Fitting a minibinder to a plasmid stabilization system protein

Let's begin with a tyrosine. It sits in a loop between two helices of our target, a plasmid stabilization system protein, just past a pair of phenylalanines, and it offers a partner both a ring to lean on and a hydroxyl for hydrogen bonding.

Here is the target: MILWEEESLNDREKIFEFLYDFYPEAAERTDQIIEDKVENLLDHPLMGEQREGIRGRLLIIPEVSMIVSYWVEGSIIRIMRVLHQKQKFPAE

And here is the starting binder, 93 residues long: SKEQKKLVRENMDKVMALLEQFKADPSLKEEVKKQIFPILIDVVENLTPGGKKAFGFFLVAISDDDMKAVLIEVFQQDPKIKNFFSNFFDIPN

Folding the sequences together gives this model.
Amino acid sequence: MILWEEESLNDREKIFEFLYDFYPEAAERTDQIIEDKVENLLDHPLMGEQREGIRGRLLIIPEVSMIVSYWVEGSIIRIMRVLHQKQKFPAE
Amino acid sequence: SKEQKKLVRENMDKVMALLEQFKADPSLKEEVKKQIFPILIDVVENLTPGGKKAFGFFLVAISDDDMKAVLIEVFQQDPKIKNFFSNFFDIPN
């Protein structure tokens, strides 16, 4: 089951609000893609990459240039952060 | 500012419409690239840092794989737009 940590929900909200100010469709599409890709972890919990020195796994979502940091804890997939791949968000 | 945000949205609408024309008729690829290029130059040269970043996120979010390939071809035409949009796209050197 997918469990969103409070910080990851805050990340999603900040991304959504920033984009929504400029283009509501882009905000809605980005958040939907993030949610859909995270749900794929239910079938493939280990598909995110591990990196030396990083706890947990990183799901790369190139379709929207996002990275999801998550941890597998038995049957629970814990979503810790949602970050932009190359830029801090929001930038202003 | 509200005025800057409106200008950004108008440019986004133009690019969206052009990419949708390409999606509907891939033979329009070169005409679409020609019309997108000056819009992206204007974005990079004239928008605030926040407006440019919003445009980068917008382009990534609304484009499918074929549209992304077209955008990357446009980015390759000018070093300034290539450098900026490399923050959002994986652009070959």

That tyrosine is the target's Tyr23, and the phenylalanines are Phe18 and Phe22. Each binder mutant was compared with the parent sequence, meaning the best design up to that point. Nothing was measured at the bench; all structures and binding outcomes were computed.

We start in the binder's first helix, with leucine in place of Val8, which rested against the target's Phe22. In the prediction, this seemed to hurt binding. The mutant could not be placed reliably on the target, so crowding by the longer side chain is only a guess.

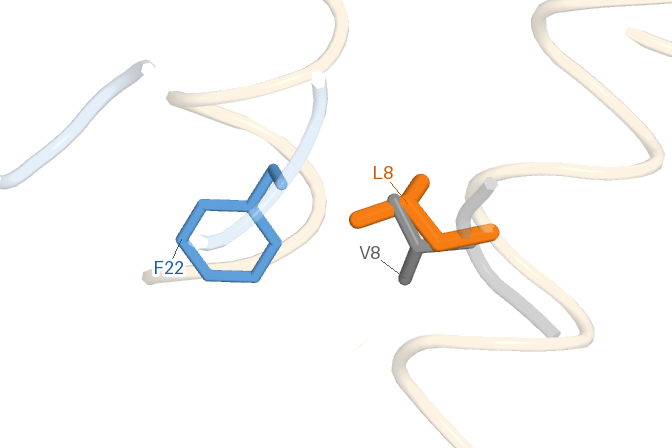
Leucine in place of Val8 near target Phe22, with the old side chain gray, the new one orange and the target blue. The close-ups each come from a single predicted structure, whose polar contacts are dashed; a bond that most other predictions lack is treated as absent in the text.

Next came methionine in place of Phe57, in the third helix, where the ring lay against target Phe18, Leu19, Met66, His84 and Phe89. Set against the parent sequence, this mutant was a far stronger predicted binder, and it became the new parent. Methionine kept Phe18, Leu19 and His84. The backbone hydrogen bond to target Ser65 passed from binder Phe88 to Asn87, and binder Asp13 lost its bond to Tyr23. A flexible, greasy chain probably fitted this hydrophobic patch more comfortably than a rigid ring.

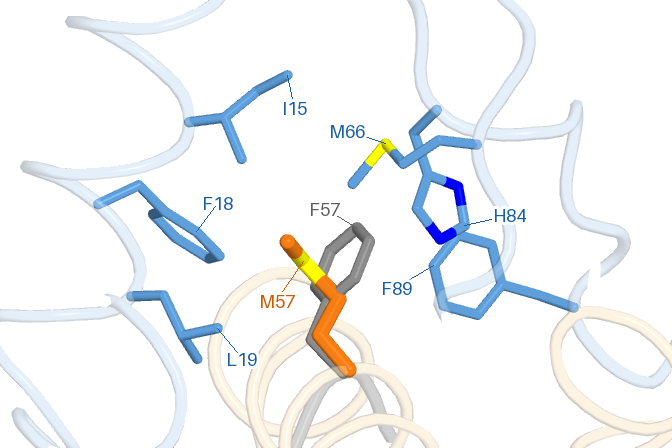
Methionine in place of Phe57, among target Ile15, Phe18, Leu19, Met66, His84 and Phe89.

One turn back, glutamate in place of Lys53 reversed the charge of a residue touching target Phe18. The change left predicted affinity about where it was. Glutamate still touched Phe18, although binder Asn87 lost its bond to target Ser65. Apparently the positive charge mattered little here.

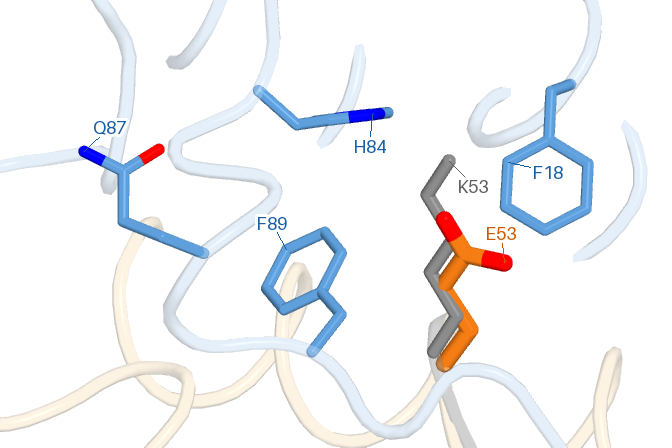
Glutamate in place of Lys53, with target Phe18, His84, Gln87 and Phe89.

Now take alanine in place of Arg9, a first-helix residue that leaned on target Phe22 and hydrogen-bonded to the backbone of Asp21. According to the prediction, the mutant bound much like the parent sequence. Alanine only grazed Phe22 and Tyr23, and binder Ala61 left target Ala26, but binder Asp13 regained its bond to Tyr23, which may have compensated.

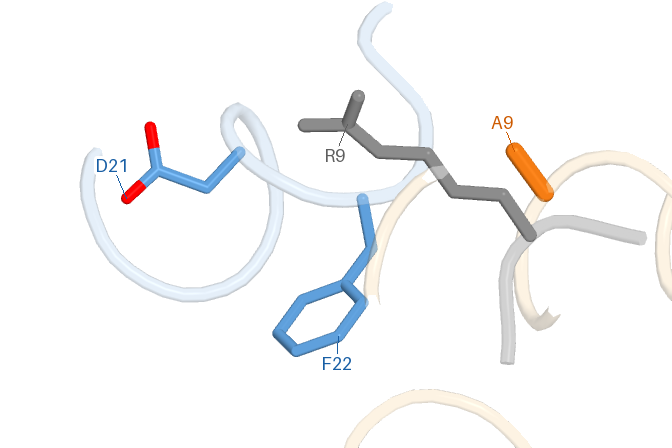
Alanine in place of Arg9, with target Asp21 and Phe22.

Histidine in place of Lys53 brought us back beside target Phe18. In the model, it yielded a looser binder, even though histidine kept Phe18 and also reached target His84. Since lysine and glutamate both served, this position may prefer a flexible chain to a ring. Notice that an added contact need not be an improvement.

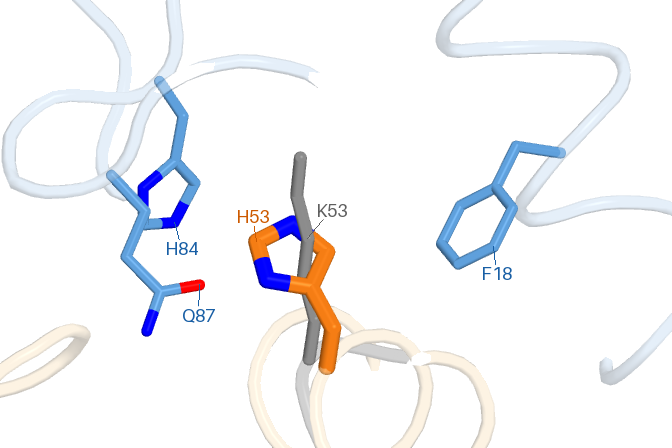
Histidine in place of Lys53, with target Phe18, His84 and Gln87.

Next door, glycine in place of Ala54 removed a methyl group tucked against target Phe18 and Phe22. With this mutation, computed affinity fell steeply. Glycine hardly reached those rings or Leu19, and a new hydrogen bond from binder Lys68 to the backbone of target Glu63 did not make up the difference. The methyl likely filled a small hydrophobic space, and glycine may also have loosened the helix.

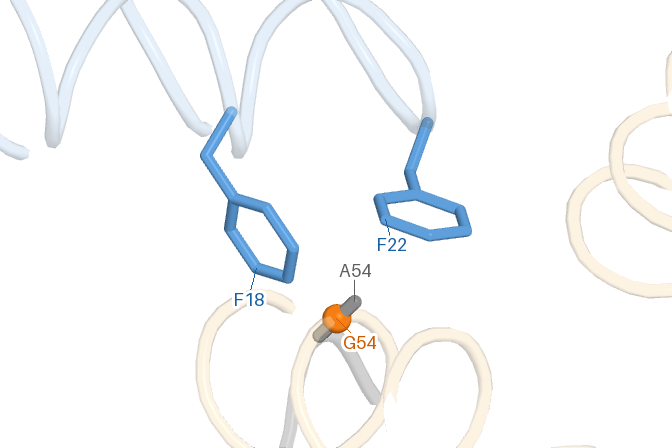
Glycine in place of Ala54, with target Phe18 and Phe22.

Over in the fifth helix came threonine in place of Phe88, whose ring lay against target His84. This appeared to hurt predicted binding badly. No trustworthy bound arrangement emerged, so there are no new contacts to read, but a small polar side chain plausibly could not replace that broad aromatic surface.

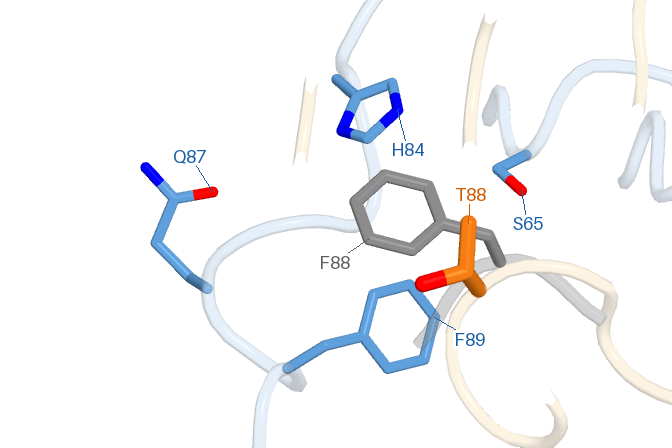
Threonine in place of Phe88, with target Ser65, His84, Gln87 and Phe89.

Arginine in place of Lys52 altered a third-helix position with no lasting hold on the target. The mutant was modelled as equivalent to the parent sequence. Arginine found no steady partner either. Binder Lys53 picked up target Pro90, binder Met57 picked up Phe89, and the bond to target Ser65 moved back to binder Phe88, all to no evident advantage.

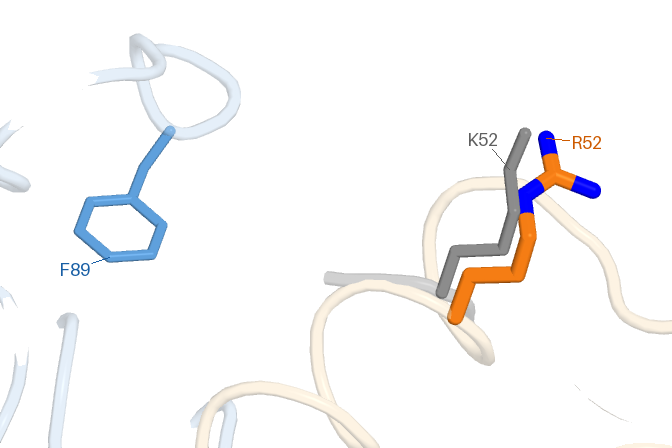
Arginine in place of Lys52, with target Phe89.

The same exchange in the fifth helix, arginine in place of Lys82, also involved a residue without a regular target partner. It did not appreciably alter computed affinity. The bond to target Ser65 again shifted from binder Asn87 to Phe88, but arginine itself stayed out of the interface, which probably explains the indifference.

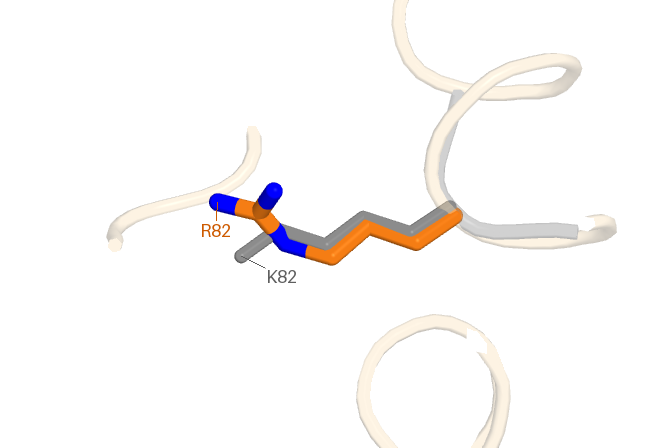
Arginine in place of Lys82, with no target residue near enough to be drawn.

What about a charge reversal, glutamate in place of the unengaged Lys52? By the prediction, this mutant bound about as well as the parent sequence. Glutamate made no steady contact, and the bond to target Ser65 made the same switch. Position 52 seemed to accept either charge.

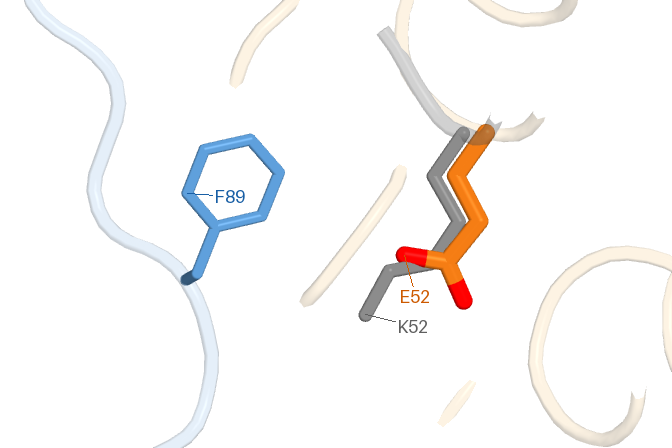
Glutamate in place of Lys52, with target Phe89.

Then came lysine in place of Gly50, which sat early in the third helix and just brushed target Phe18. This yielded a tighter predicted binder, and the mutation joined Met57 in the parent sequence. Lysine now lay properly against Phe18. Remember that lysine carries a hydrocarbon stalk beneath its charge: that stalk probably covered part of the ring, and replacing glycine may have steadied the helix too.

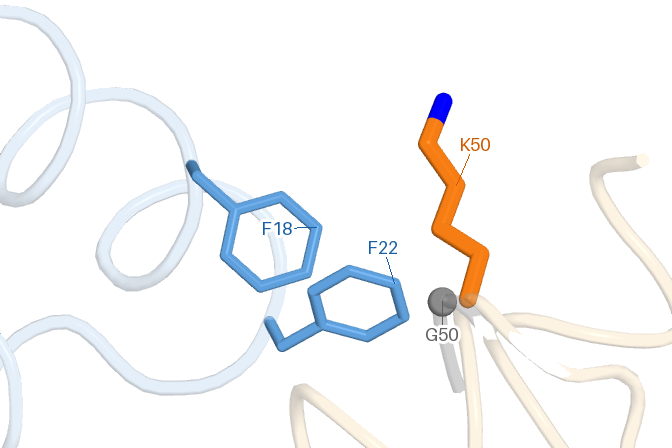
Lysine in place of Gly50, with target Phe18 and Phe22.

Back in the first helix, we have tyrosine in place of Lys5, which touched target Asp21 and Phe22 and formed a salt bridge with the aspartate. Expected affinity held steady. Tyrosine touched both residues without the bridge. Meanwhile binder Lys53 gained a hydrogen bond to the backbone of target Lys88, and binder Arg9 lost one to that of Phe22. The salt bridge looked dispensable.

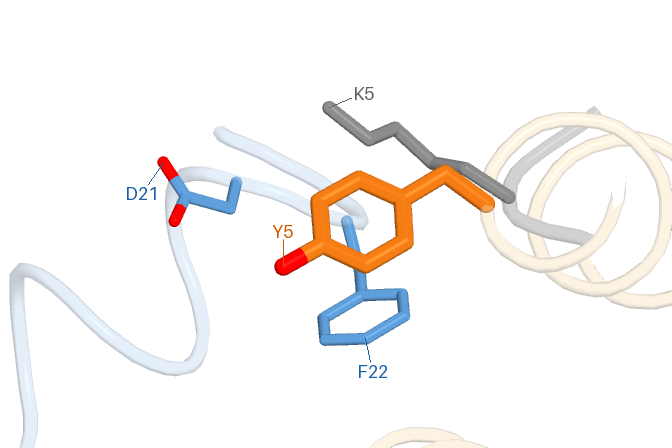
Tyrosine in place of Lys5, with target Asp21 and Phe22.

Farther along that helix, asparagine in place of Asp13 removed a charge from a residue then only skimming target Tyr23. The mutation seemed neutral for modelled binding. Asparagine skimmed the tyrosine too, and binder Phe84 gained a contact with target Pro90. A polar group of similar shape apparently sufficed.

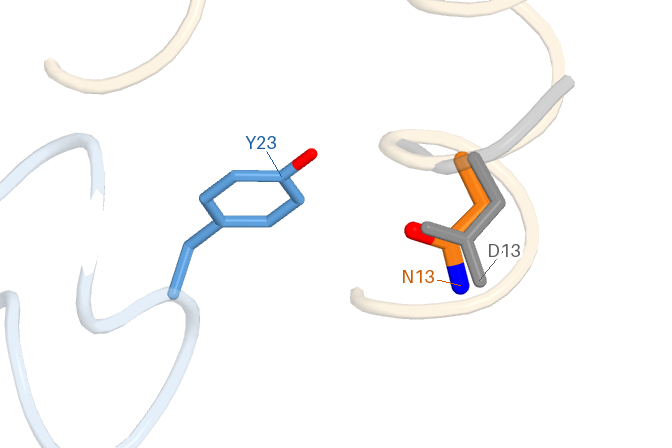
Asparagine in place of Asp13, with target Tyr23.

A turn later came isoleucine in place of Met16, another residue at the fringe of target Tyr23. Against the parent sequence, this was a far weaker predicted binder, and its position on the target was uncertain. The faint original contact does not explain that. Perhaps isoleucine, which branches close to the backbone, disturbed the binder's own packing.

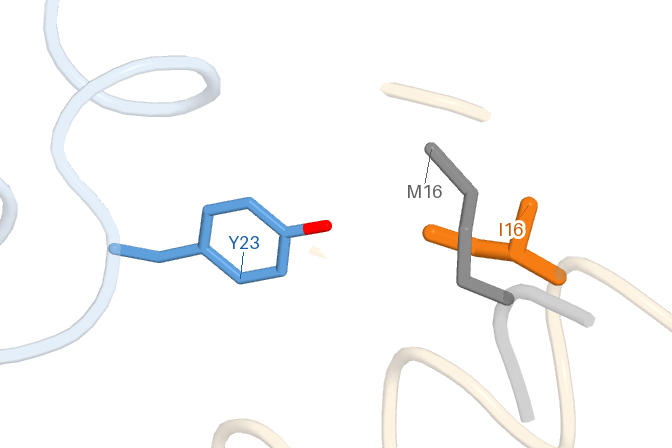
Isoleucine in place of Met16, with target Tyr23.

Isoleucine in place of Asp13 put a hydrophobic side chain where the aspartate had lightly met target Tyr23. The change sharply decreased predicted affinity. Isoleucine engaged the tyrosine no better, and binder Lys50 lost its contact with target Phe18. Taken with the asparagine result, this suggests that position 13 needed something small and polar, charged or not.

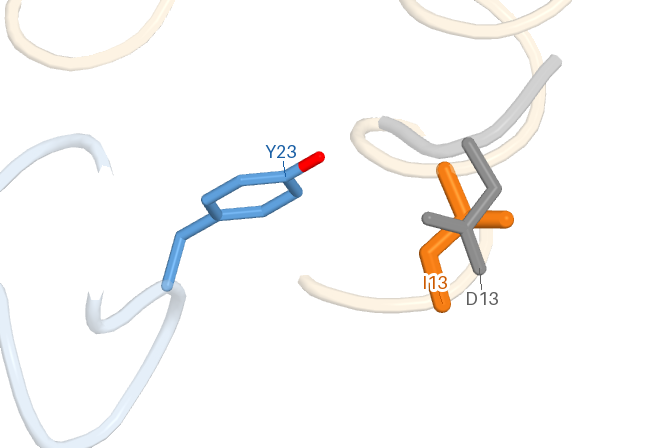
Isoleucine in place of Asp13, with target Tyr23.

Now consider serine in place of Phe58, a third-helix ring pressed against target Tyr23 and Ala26. According to the prediction, this mutant bound better than the parent sequence, and it took over that role. Serine still touched Tyr23, binder Asp13 hydrogen-bonded to it again, and binder Ile62 settled against it, while binder Met57 regained target His84. The cost was binder Lys5's salt bridge and Arg9's bonds to the target backbone at Asp21 and Phe22. Removing the bulky ring may have let the binder close more snugly around the tyrosine.

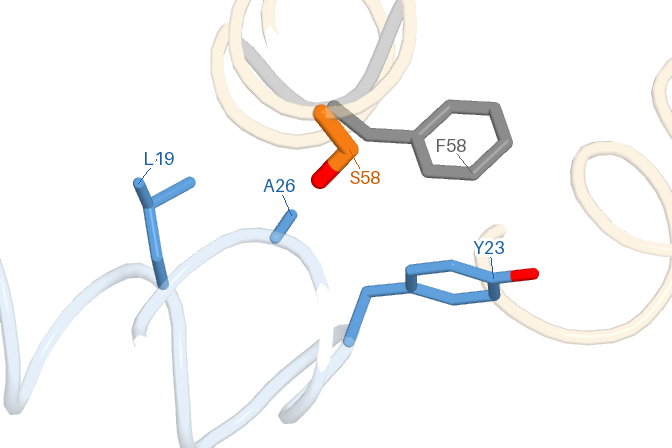
Serine in place of Phe58, with target Leu19, Tyr23 and Ala26.

In the fifth helix, glutamate in place of Asn87 changed the residue making the backbone hydrogen bond to target Ser65. It yielded a binder computed to match the parent sequence. That bond survived, as backbone bonds often do, and glutamate added one to target Gln87, perhaps gaining little over bonding with water.

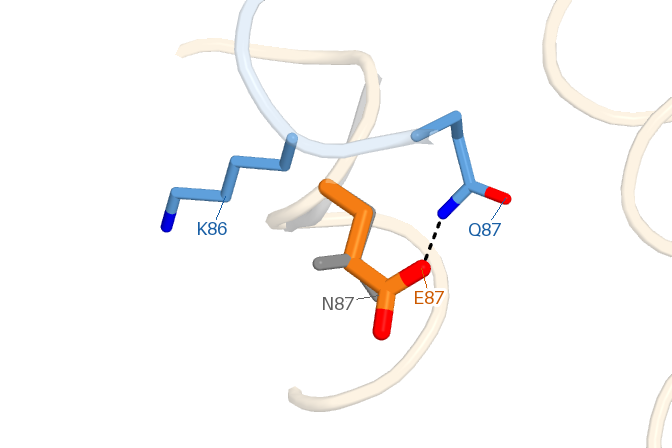
Glutamate in place of Asn87, with target Lys86 and Gln87.

With histidine in place of Lys5, we return to the residue lying along target Asp21 and Phe22. Predicted affinity stayed level. Histidine kept both contacts, as tyrosine had, so this position seemed to accept quite different side chains.

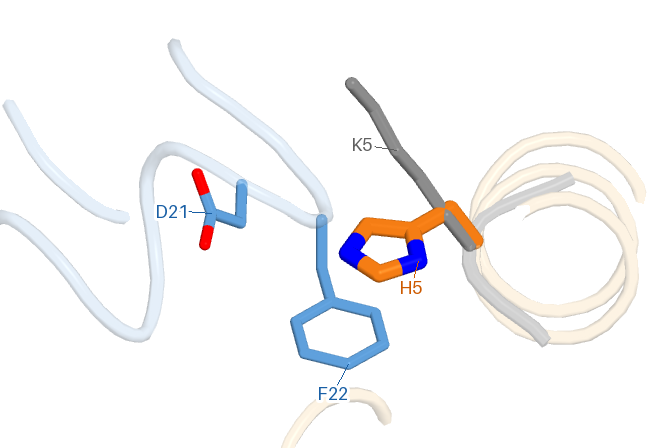
Histidine in place of Lys5, with target Asp21 and Phe22.

The best design overall carried lysine in place of Gly50, methionine in place of Phe57 and serine in place of Phe58. It was predicted to bind far better than the start, with a confidently modelled interface.

Here is its sequence: SKEQKKLVRENMDKVMALLEQFKADPSLKEEVKKQIFPILIDVVENLTPKGKKAFGMSLVAISDDDMKAVLIEVFQQDPKIKNFFSNFFDIPN

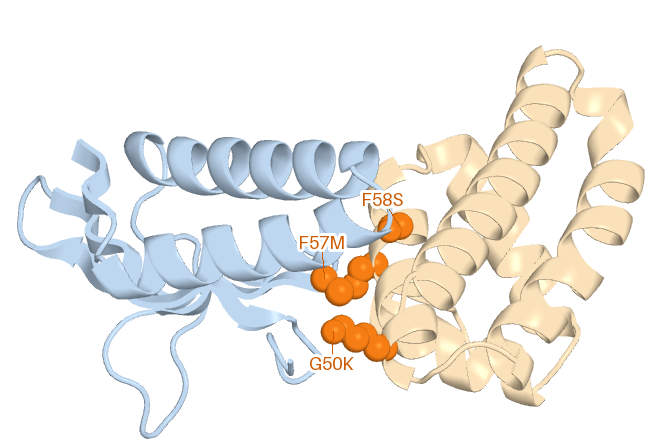
The whole final complex, with the target pale blue, the binder pale orange and the side chains that differ from the start as orange spheres.

So what does this target want? The predictions favored a third helix fitted closely to the target's aromatic residues: flexible methionine at binder position 57 against Phe18, Leu19, His84 and Phe89, alanine at 54 and lysine at 50 against Phe18 and Phe22, and a flexible chain of either charge at 53. Around target Tyr23, they favored small polar residues at binder positions 13 and 58, with Met12 and Ile62 supplying hydrophobic contact. They also favored keeping the binder's Val8 against target Phe22, its Phe88 against His84 and Gln87, and its Met16, though each was compared with only one alternative.

Binder positions 5, 9, 52, 82 and 87 tolerated the mutations tried, without predicted benefit. What the predictions argued against was leucine at 8, isoleucine at 13 or 16, histidine at 53, glycine at 54, threonine at 88, and phenylalanine at 57 or 58. On this ring-rich surface, a side chain's fit seemed to count for more than its bulk or its charge.